# Two Binder Helices on an F-BAR Domain Protein

Target, F-BAR domain-containing protein from Adineta: MTEQFRDCFVGEKGYDALKKLMRSGNELCTDIAKCWQERYDVEIAYAKGLRKNSEAFQKLAGRSKGSLVEALTTVSTQTNNESEAHNLLANVLLNKISLPMKNLTDTQSKARKPVNKEN

Starting binder, 94 residues: GEEEEAAMRARNIVIMRFLLKAFKKDAKKHEAQIAQGEKLVKEAEENDDEALKVFLKKQKERGKGLIKAGKIDLKASQKKIKSLKDGIEEDLNA

Folding the sequences together gives this model.
């Protein structure tokens, strides 16, 4: 019989070790969800930058002549489509990855209320 | 005048060729993003570890997101490239 198995059956120390392990796992899961939230923020910022870049090319198209007008308008329109694509990617990161992981952690926190020795 | 129009077309060709090179490079980056997304999906589908099931599902969703966004970005780059090539040809034939 291993020493870890014996320690698991040592009353209050085993219970405390289990509680610390479960809290540590929840904290890690919360931190991972925060990392995906930060990735969402990056994609949103990139989409905003692409939107501004699209507007800049549209203004240049308006000040251009000849064949450059249609070319710069297309650059503007397609840059805006790229902005929308990265808004969609950001939504995946937030709604399908970060929030579900955060909600799982929140549900476990609420369901596992610590029991005071005094109650 | 006609000399001013010819100078403008020559200048526009230089600009459009520069932009064409930049957007061809962007297209390659978008192809790489699609390939990365395909790799994530494949790795998630090939791993049957039950302990990792939730993580693998999230990685598959991320991979699908990268593919979808990358395909839209690639198509946008291709449309920019076509428009630039058409503009260059128009000015060369003027």
């Amino acid at each position: 019989m291993t020493e870890q198995f014996r320690d698991c059956f040592v009353g209050e120390k085993g219970y405390d070790a289990l509680k610390k392990l479960m809290r540590s796992g929840n904290e890690l899961c919360t931190d991972i969800a925060k990392c995906w939230q930060e990735r969402y923020d990056v994609e949103i910022a990139y989409a905003k930058g692409l939107r501004k870049n699209s507007e800049a090319f549209q203004k240049l198209a308006g000040r251009s002549k000849g064949s450059l007008v249609e070319a710069l308008t297309t650059v503007s329109t397609q840059t805006n489509n790229e902005s929308e694509a990265h808004n969609l990617l950001a939504n995946v990161l937030l709604n399908k990855i970060s929030l579900p992981m955060k909600n799982l952690t929140d549900t476990q926190s609420k369901a596992r209320k610590p029991v005071n020795k005094e109650n | 005048g006609e000399e001013e129009e010819a100078a403008m077309r020559a200048r526009n060709i230089v600009i459009m060729r520069f932009l064409l090179k930049a957007f061809k490079k962007d297209a390659k980056k978008h192809e790489a993003q699609i390939a990365q997304g395909e790799k994530l999906v494949k790795e998630a589908e090939e791993n049957d570890d039950e302990a990792l099931k939730v993580f693998l599902k999230k990685q598959k969703e991320r991979g699908k997101g990268l593919i979808k966004a990358g395909k839209i970005d690639l198509k946008a780059s291709q449309k920019k490239i076509k428009s630039l090539k058409d503009g260059i040809e128009e000015d060369l034939n003027a």

What does this surface offer a binder? The site is mostly helical. Target residues Leu68, Leu72, Val75, Leu89, Ile97, Met101 and Leu104 offer nonpolar surface, and Trp36 adds an aromatic ring. Among them sit charged Arg39, Glu82 and Lys96, polar Ser67, Thr74 and Gln78, and a loop at Lys65 and Gly66.

The binder answers with two helices. Its helix 1 places Met8, Asn12, Ile15, Met16 and Phe23 along the stretch from Lys65 to Val75. Its helix 2 runs from Lys58, near the target's Ile97, to Asp91, near Ser67.

No laboratory measurement stands behind this document; the structures and the effects on binding are all computed.

## Ala69 to Met, Asp91 to Pro

What happens when binder Ala69, resting against the target's Ala85 and Leu89, becomes the much larger Met, while Asp91, hydrogen-bonded to the target's Ser67, becomes Pro? The double replacement is predicted to bind far more weakly, so the baseline stays as it was. The model gives no reliable placement, hence no new contacts to read. Perhaps Met is too bulky here, or the lost polar group at 91 matters; the pair cannot say which.

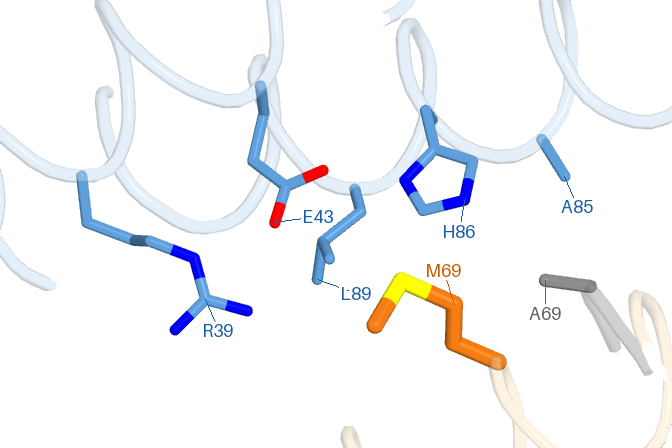
Binder Ala69 (gray) and its replacement Met (orange), with the target's Arg39, Glu43, Ala85, His86 and Leu89 in blue. The close-ups each come from a single predicted structure, whose polar contacts are dashed; the description keeps to bonds found in a majority of the models.

## Met16 to Gln, Lys79 to His

Binder Met16 lies against the target's Leu68, and Lys79 against Gln78. Does a polar side chain suit either place? With both replacements, the design is predicted to bind more tightly, and both are carried into the new baseline. Gln16 keeps Leu68 and adds a hydrogen bond to the target's Ser67; His79 still touches Gln78. The likely gain is a polar partner for Ser67, though the two changes are not separated.

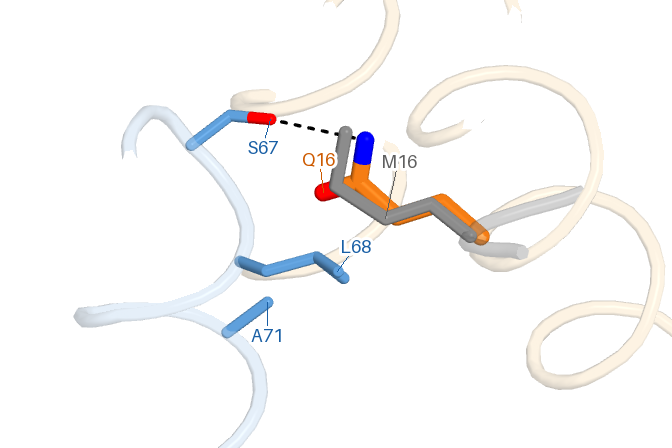
Binder Met16 to Gln, near the target's Ser67, Leu68 and Ala71.

## Asp73 to Glu, Ala76 to Ser, Lys80 to Ile

Binder Asp73 hydrogen-bonds to the target's His86 but sits near the like-charged Glu82. Ala76 touches Gln78 and Glu82. Lys80 has a salt bridge with Glu82, a hydrogen bond to Thr79, and contact with Val75 and Gln78. Can all three change at once? This step is predicted to bind much more weakly, and none of it is kept. Glu73 retains the His86 bond and the like charge, and Ser76 bonds to Gln78 but leaves Glu82. Ile80 touches Thr74, Val75 and Gln78; being uncharged, it cannot replace the salt bridge, a plausible part of the loss.

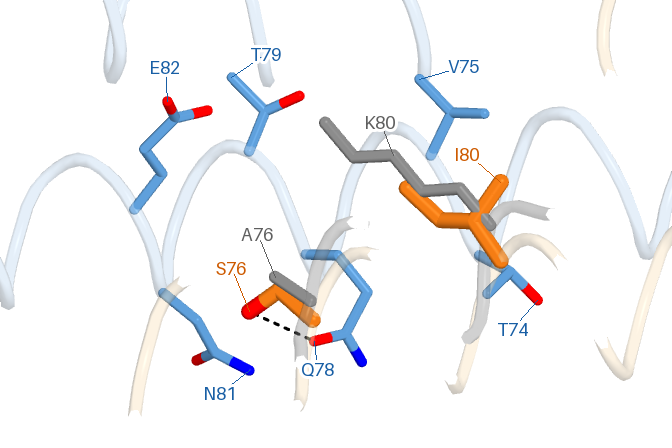
Binder Lys80 to Ile and Ala76 to Ser, near the target's Thr74, Val75, Gln78, Thr79, Asn81 and Glu82.

## Glu61 to Gln, Ile72 to Val, Ser83 to Ile

Binder Glu61 forms a salt bridge with the target's Lys96, Ile72 rests on Ala85, and Ser83 hydrogen-bonds to Thr74. How much rides on these details? Predicted binding is about the same, and the baseline does not change. Gln61 has only faint contact around Lys96, Val72 keeps Ala85, and Ile83 trades its hydrogen bond for contact with Glu70 and Thr74. Lost polar links and new nonpolar contact may roughly cancel.

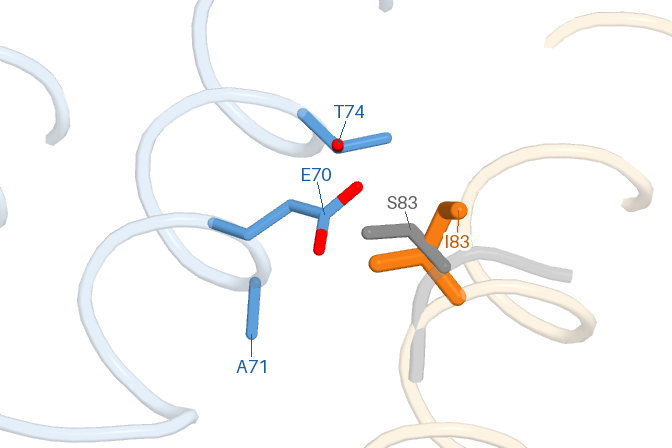
Binder Ser83 to Ile, near the target's Glu70, Ala71 and Thr74.

## Arg62 to Val, Ala76 to Gln

Binder Arg62 now lies against the target's Trp36 and Ile97, and Ala76 against Gln78 and Glu82. Could a nonpolar residue serve at 62 and a longer polar one at 76? Much weaker binding is predicted, and the baseline stands. Yet Val62 keeps both its neighbors, and Gln76 even gains a hydrogen bond to the target's Asn81. Elsewhere, binder Glu61 loses Lys96 and Ala69 loses Ala85. Those losses may contribute, but the contacts do not fully explain so large a drop.

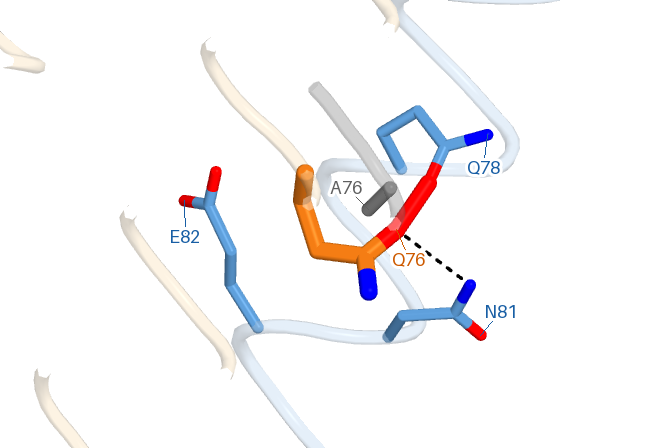
Binder Ala76 to Gln, near the target's Gln78, Asn81 and Glu82.

## Lys80 to His, Glu90 to Met

If Ile is one test of position 80, what about His, which is polar but shorter than Lys? Binder Lys80 still holds Glu82, Thr79, Val75 and Gln78, while Glu90 only grazes the target's Ser67. The pair is predicted to bind far more weakly and is set aside. No dependable placement emerges, so the new contacts are unknown. Losing the long, positively charged Lys beside Glu82 is a reasonable suspect.

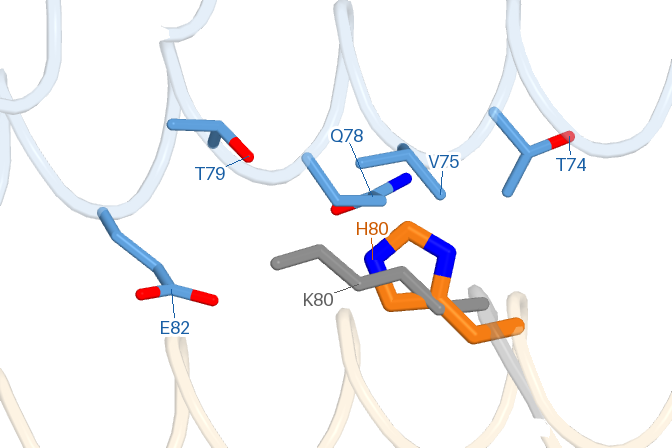
Binder Lys80 to His, near the target's Thr74, Val75, Gln78, Thr79 and Glu82.

## Gln16 to Trp, Ile72 to Tyr, Ala76 to Glu

Is there room for large aromatic rings? Binder Gln16 bonds to the target's Ser67 and touches Leu68, Ile72 meets Ala85, and Ala76 meets Gln78 and Glu82. With all three replaced, the design is predicted to bind much more weakly, leaving the baseline alone. The model offers no trustworthy pose. Added bulk at 16 and 72, or negative charge at 76 near Glu82, could each be at fault.

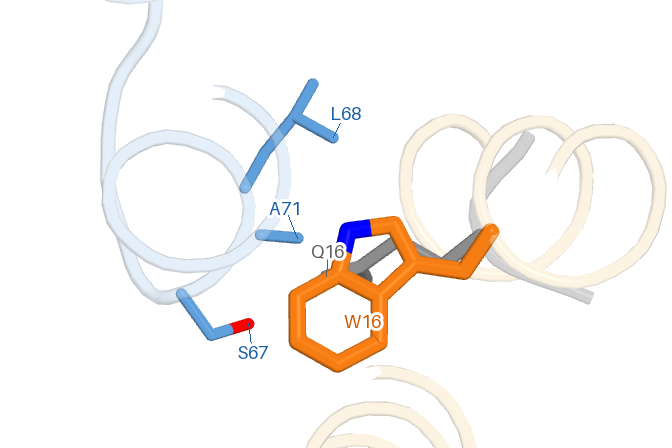
Binder Gln16 to Trp, near the target's Ser67, Leu68 and Ala71.

## Asn12 to Ser, Asp73 to Asn, Gly87 to Ala

Binder Asn12 hydrogen-bonds to the backbone of the target's Lys65 and touches Leu68. Asp73 bonds to His86 beside Glu82, and Gly87 is only marginally near Ser67. Does removing the charge at 73 help in this company? Predicted binding falls sharply, and the baseline remains. Asn73 keeps His86 and Glu82 without the like charge, and Ala87 adds little. Ser12, however, loses the Lys65 bond and most of Leu68, perhaps because it is shorter.

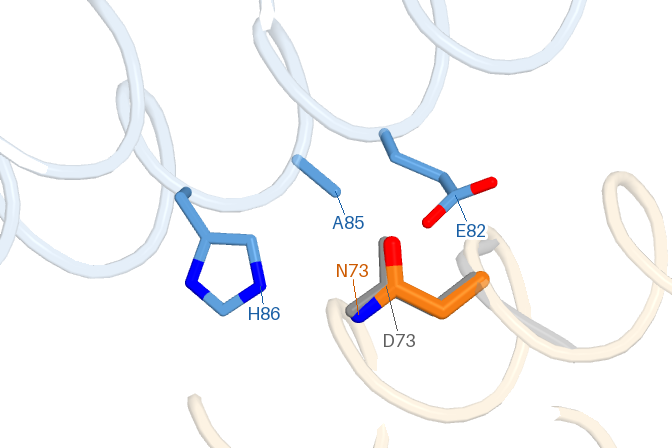
Binder Asp73 to Asn, near the target's Glu82, Ala85 and His86.

## Asn12 to Met, Ala76 to Asp, Lys80 to Ile

Can a nonpolar Met stand in for binder Asn12 at the target's Lys65 and Leu68, while Ala76 turns acidic and Lys80 turns nonpolar near Glu82? The model expects far weaker binding; nothing is carried forward. It yields no dependable pose. Charge offers one likely reason: Asp76 adds a negative group near Glu82 just as the positive Lys80 disappears.

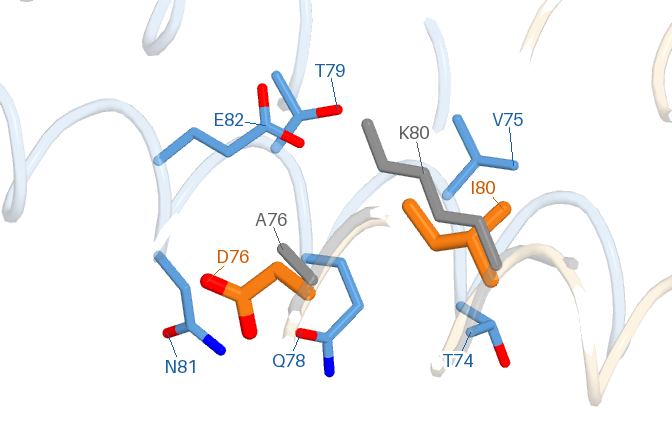
Binder Lys80 to Ile and Ala76 to Asp, laid onto the earlier design's pose, near the target's Thr74, Val75, Gln78, Thr79, Asn81 and Glu82.

## Arg62 to Ser, Ser77 to Arg

What if binder Arg62, against the target's Trp36 and Ile97, shrinks to Ser, while Ser77, barely in reach of Glu82, grows to Arg? Together they are predicted to bind more weakly, and the baseline holds. Ser62 keeps Trp36 but not Ile97, and Arg77 finds no steady partner. Binder Glu61 also loses its salt bridge with Lys96. The small Ser probably covers less surface.

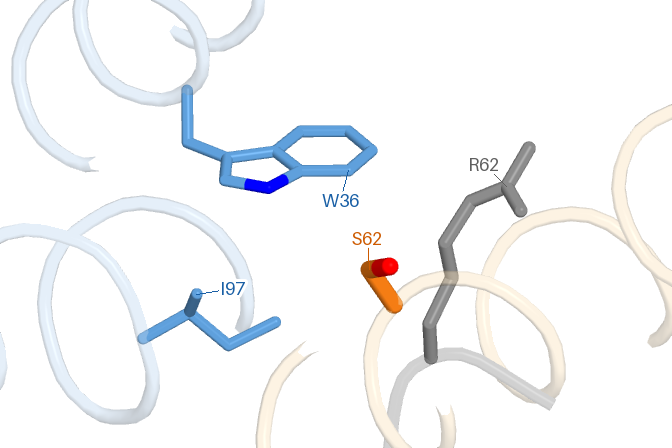
Binder Arg62 to Ser, near the target's Trp36 and Ile97.

## Phe23 to Leu, Arg62 to Glu

Binder Phe23 rests on the target's Val75, and Arg62 on Trp36 and Ile97. Does reversing the charge at 62 matter? The computed answer is about the same binding, so the baseline is retained. Leu23 has no lasting target contact, and Glu61 loses its salt bridge, but Glu62 forms a new one with the target's Arg39 while keeping Trp36. That opposite-charge pairing may offset the losses.

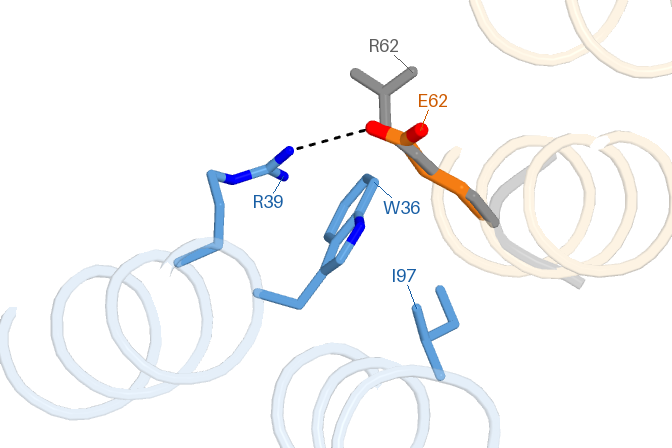
Binder Arg62 to Glu, near the target's Trp36, Arg39 and Ile97.

## Ala69 to Val, Glu90 to His

Would a modest increase in size at binder position 69, beside the target's Ala85 and Leu89, be tolerated, with His replacing Glu90 at the edge near Ser67? Binding is predicted to be about as tight as before, and neither replacement is kept. Val69 holds Ala85 and Leu89 and reaches His86; His90 has no steady contact. Val appears to fit the space without a clear net gain in this pairing.

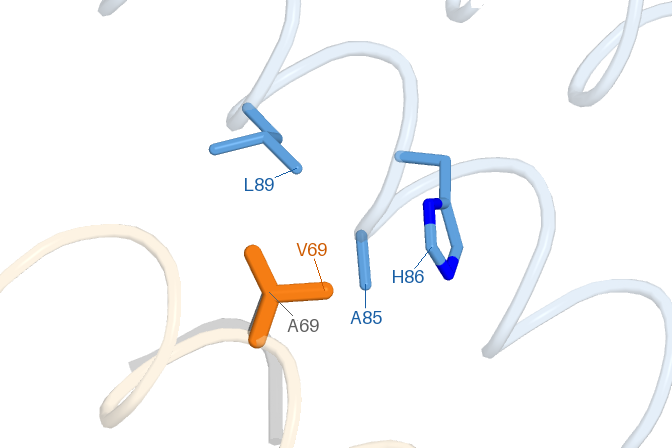
Binder Ala69 to Val, near the target's Ala85, His86 and Leu89.

## Asn12 to Tyr, Asp73 to Tyr

Can Tyr, which is both polar and aromatic, replace binder Asn12 at the target's Lys65 and Leu68, and Asp73 at Glu82 and His86? The pair is predicted to bind far more weakly, and the baseline persists. No reliable pose is available to show why. Two much larger side chains may simply crowd the interface.

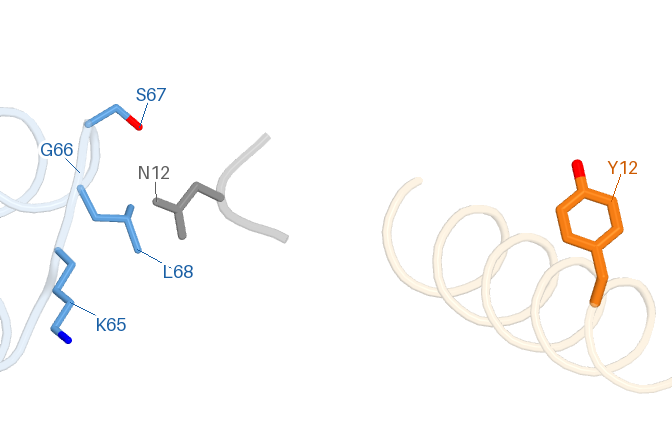
Binder Asn12 to Tyr, laid onto the earlier design's pose, near the target's Lys65, Gly66, Ser67 and Leu68.

## Lys58 to Ile, Ala69 to Val

Binder Lys58 lies against the target's Ile97, and Ala69 against Ala85 and Leu89. What does Val69 do when its companion is a nonpolar Ile at 58? This combination is predicted to bind more tightly, and both residues join the baseline. Ile58 touches Ile97 and Met101, and Val69 adds His86, although Glu61 loses its salt bridge with Lys96. A nonpolar side chain suits nonpolar Ile97 and Met101, though the shares of the two changes remain unproven.

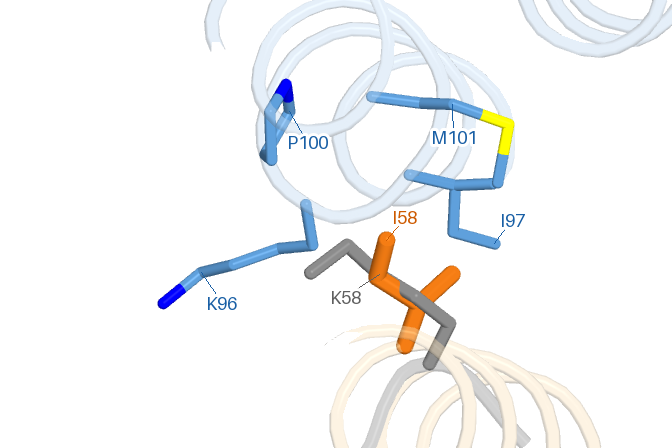
Binder Lys58 to Ile, near the target's Lys96, Ile97, Pro100 and Met101.

## Val54 to Pro, Asp73 to Thr, His79 to Asn

Binder Val54 touches the target's Leu104, Asp73 bonds to His86 beside Glu82, and His79 bonds to Gln78. Can these three be exchanged without losing the site? The new trio is predicted to bind more tightly, and all three replacements are carried forward. Pro54 keeps Leu104 and Asn79 keeps its Gln78 bond. Thr73 gives up His86 but still touches Glu82, now without a like charge, which may help. The trio does not show which change matters most.

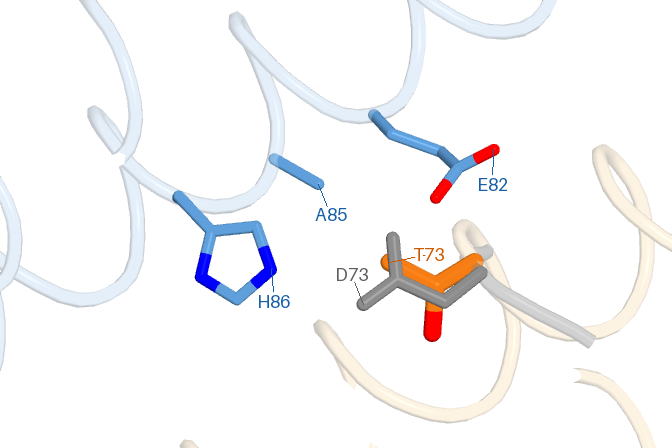
Binder Asp73 to Thr, near the target's Glu82, Ala85 and His86.

## Arg62 to Ile, Val69 to Ala

Binder Arg62 touches the target's Trp36 and Ile97 but sits near like-charged Arg39; Val69 touches Ala85 and Leu89. Does a neutral Ile at 62 improve matters while 69 returns to Ala? It is predicted to bind more weakly, so the baseline is left intact. Ile62 keeps Trp36 and Ile97, whereas the smaller Ala69 loses Leu89. That lost nonpolar contact may contribute, but the pair leaves the cause open.

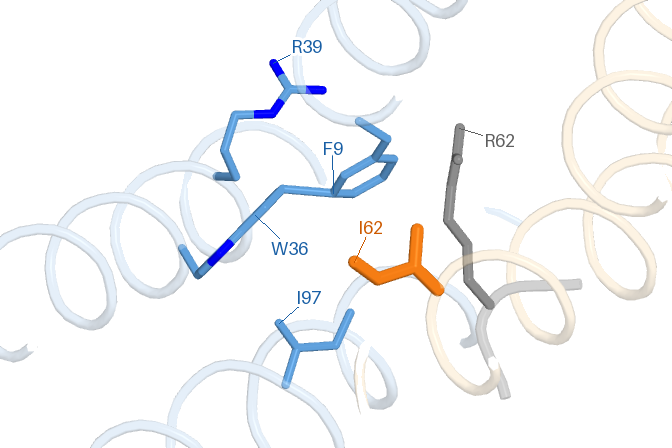
Binder Arg62 to Ile, near the target's Phe9, Trp36, Arg39 and Ile97.

## The design that remains

Which replacements does the best design carry? They are Met16 to Gln, Val54 to Pro, Lys58 to Ile, Ala69 to Val, Asp73 to Thr and Lys79 to Asn. Together they are predicted to bind far more tightly than the start.

Final binder: GEEEEAAMRARNIVIQRFLLKAFKKDAKKHEAQIAQGEKLVKEAEENDDEALKPFLKIQKERGKGLIKVGKITLKASQNKIKSLKDGIEEDLNA

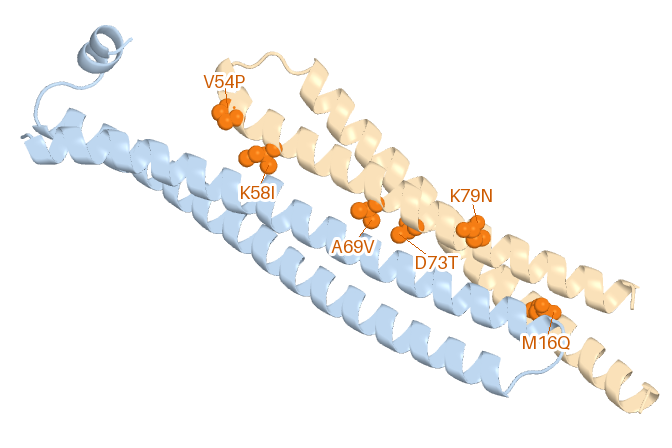
The whole final complex, with the target pale blue, the binder pale orange, and the side chains that differ from the start shown as orange spheres.

## What does this target want from a binder?

Along binder helix 1, the predictions favor keeping Asn12 for the backbone of the target's Lys65: Ser, Met and Tyr all appear in much weaker designs, though always with other changes. At 16, Gln suits Ser67 and Leu68, while Trp appears in a failed combination.

On helix 2, nonpolar residues at 58 and 69 suit the target's Ile97, Met101, Ala85 and Leu89. Val at 69 looks like a sensible size; Met there is doubtful. Position 72 accepts Ile or Val, but Tyr is a risk.

Near the target's Glu82, the best-supported choices are a small Ala at 76 and a long, positive Lys at 80. Every design altering either is predicted to be far weaker, although none tests the residue alone. At 73, Thr belongs to the best design; Glu, Asn and Tyr do not fare well in their combinations, so removing charge alone is no guarantee. Asn at 79 keeps a polar link to Gln78.

Position 62 is subtler. Arg remains in the best design, Glu is tolerated beside Arg39, and Val, Ser and Ile accompany weaker predictions. The broad preference is for nonpolar contact where the target is nonpolar, matched polarity or charge elsewhere, and caution with bulk or acidic groups near Glu82.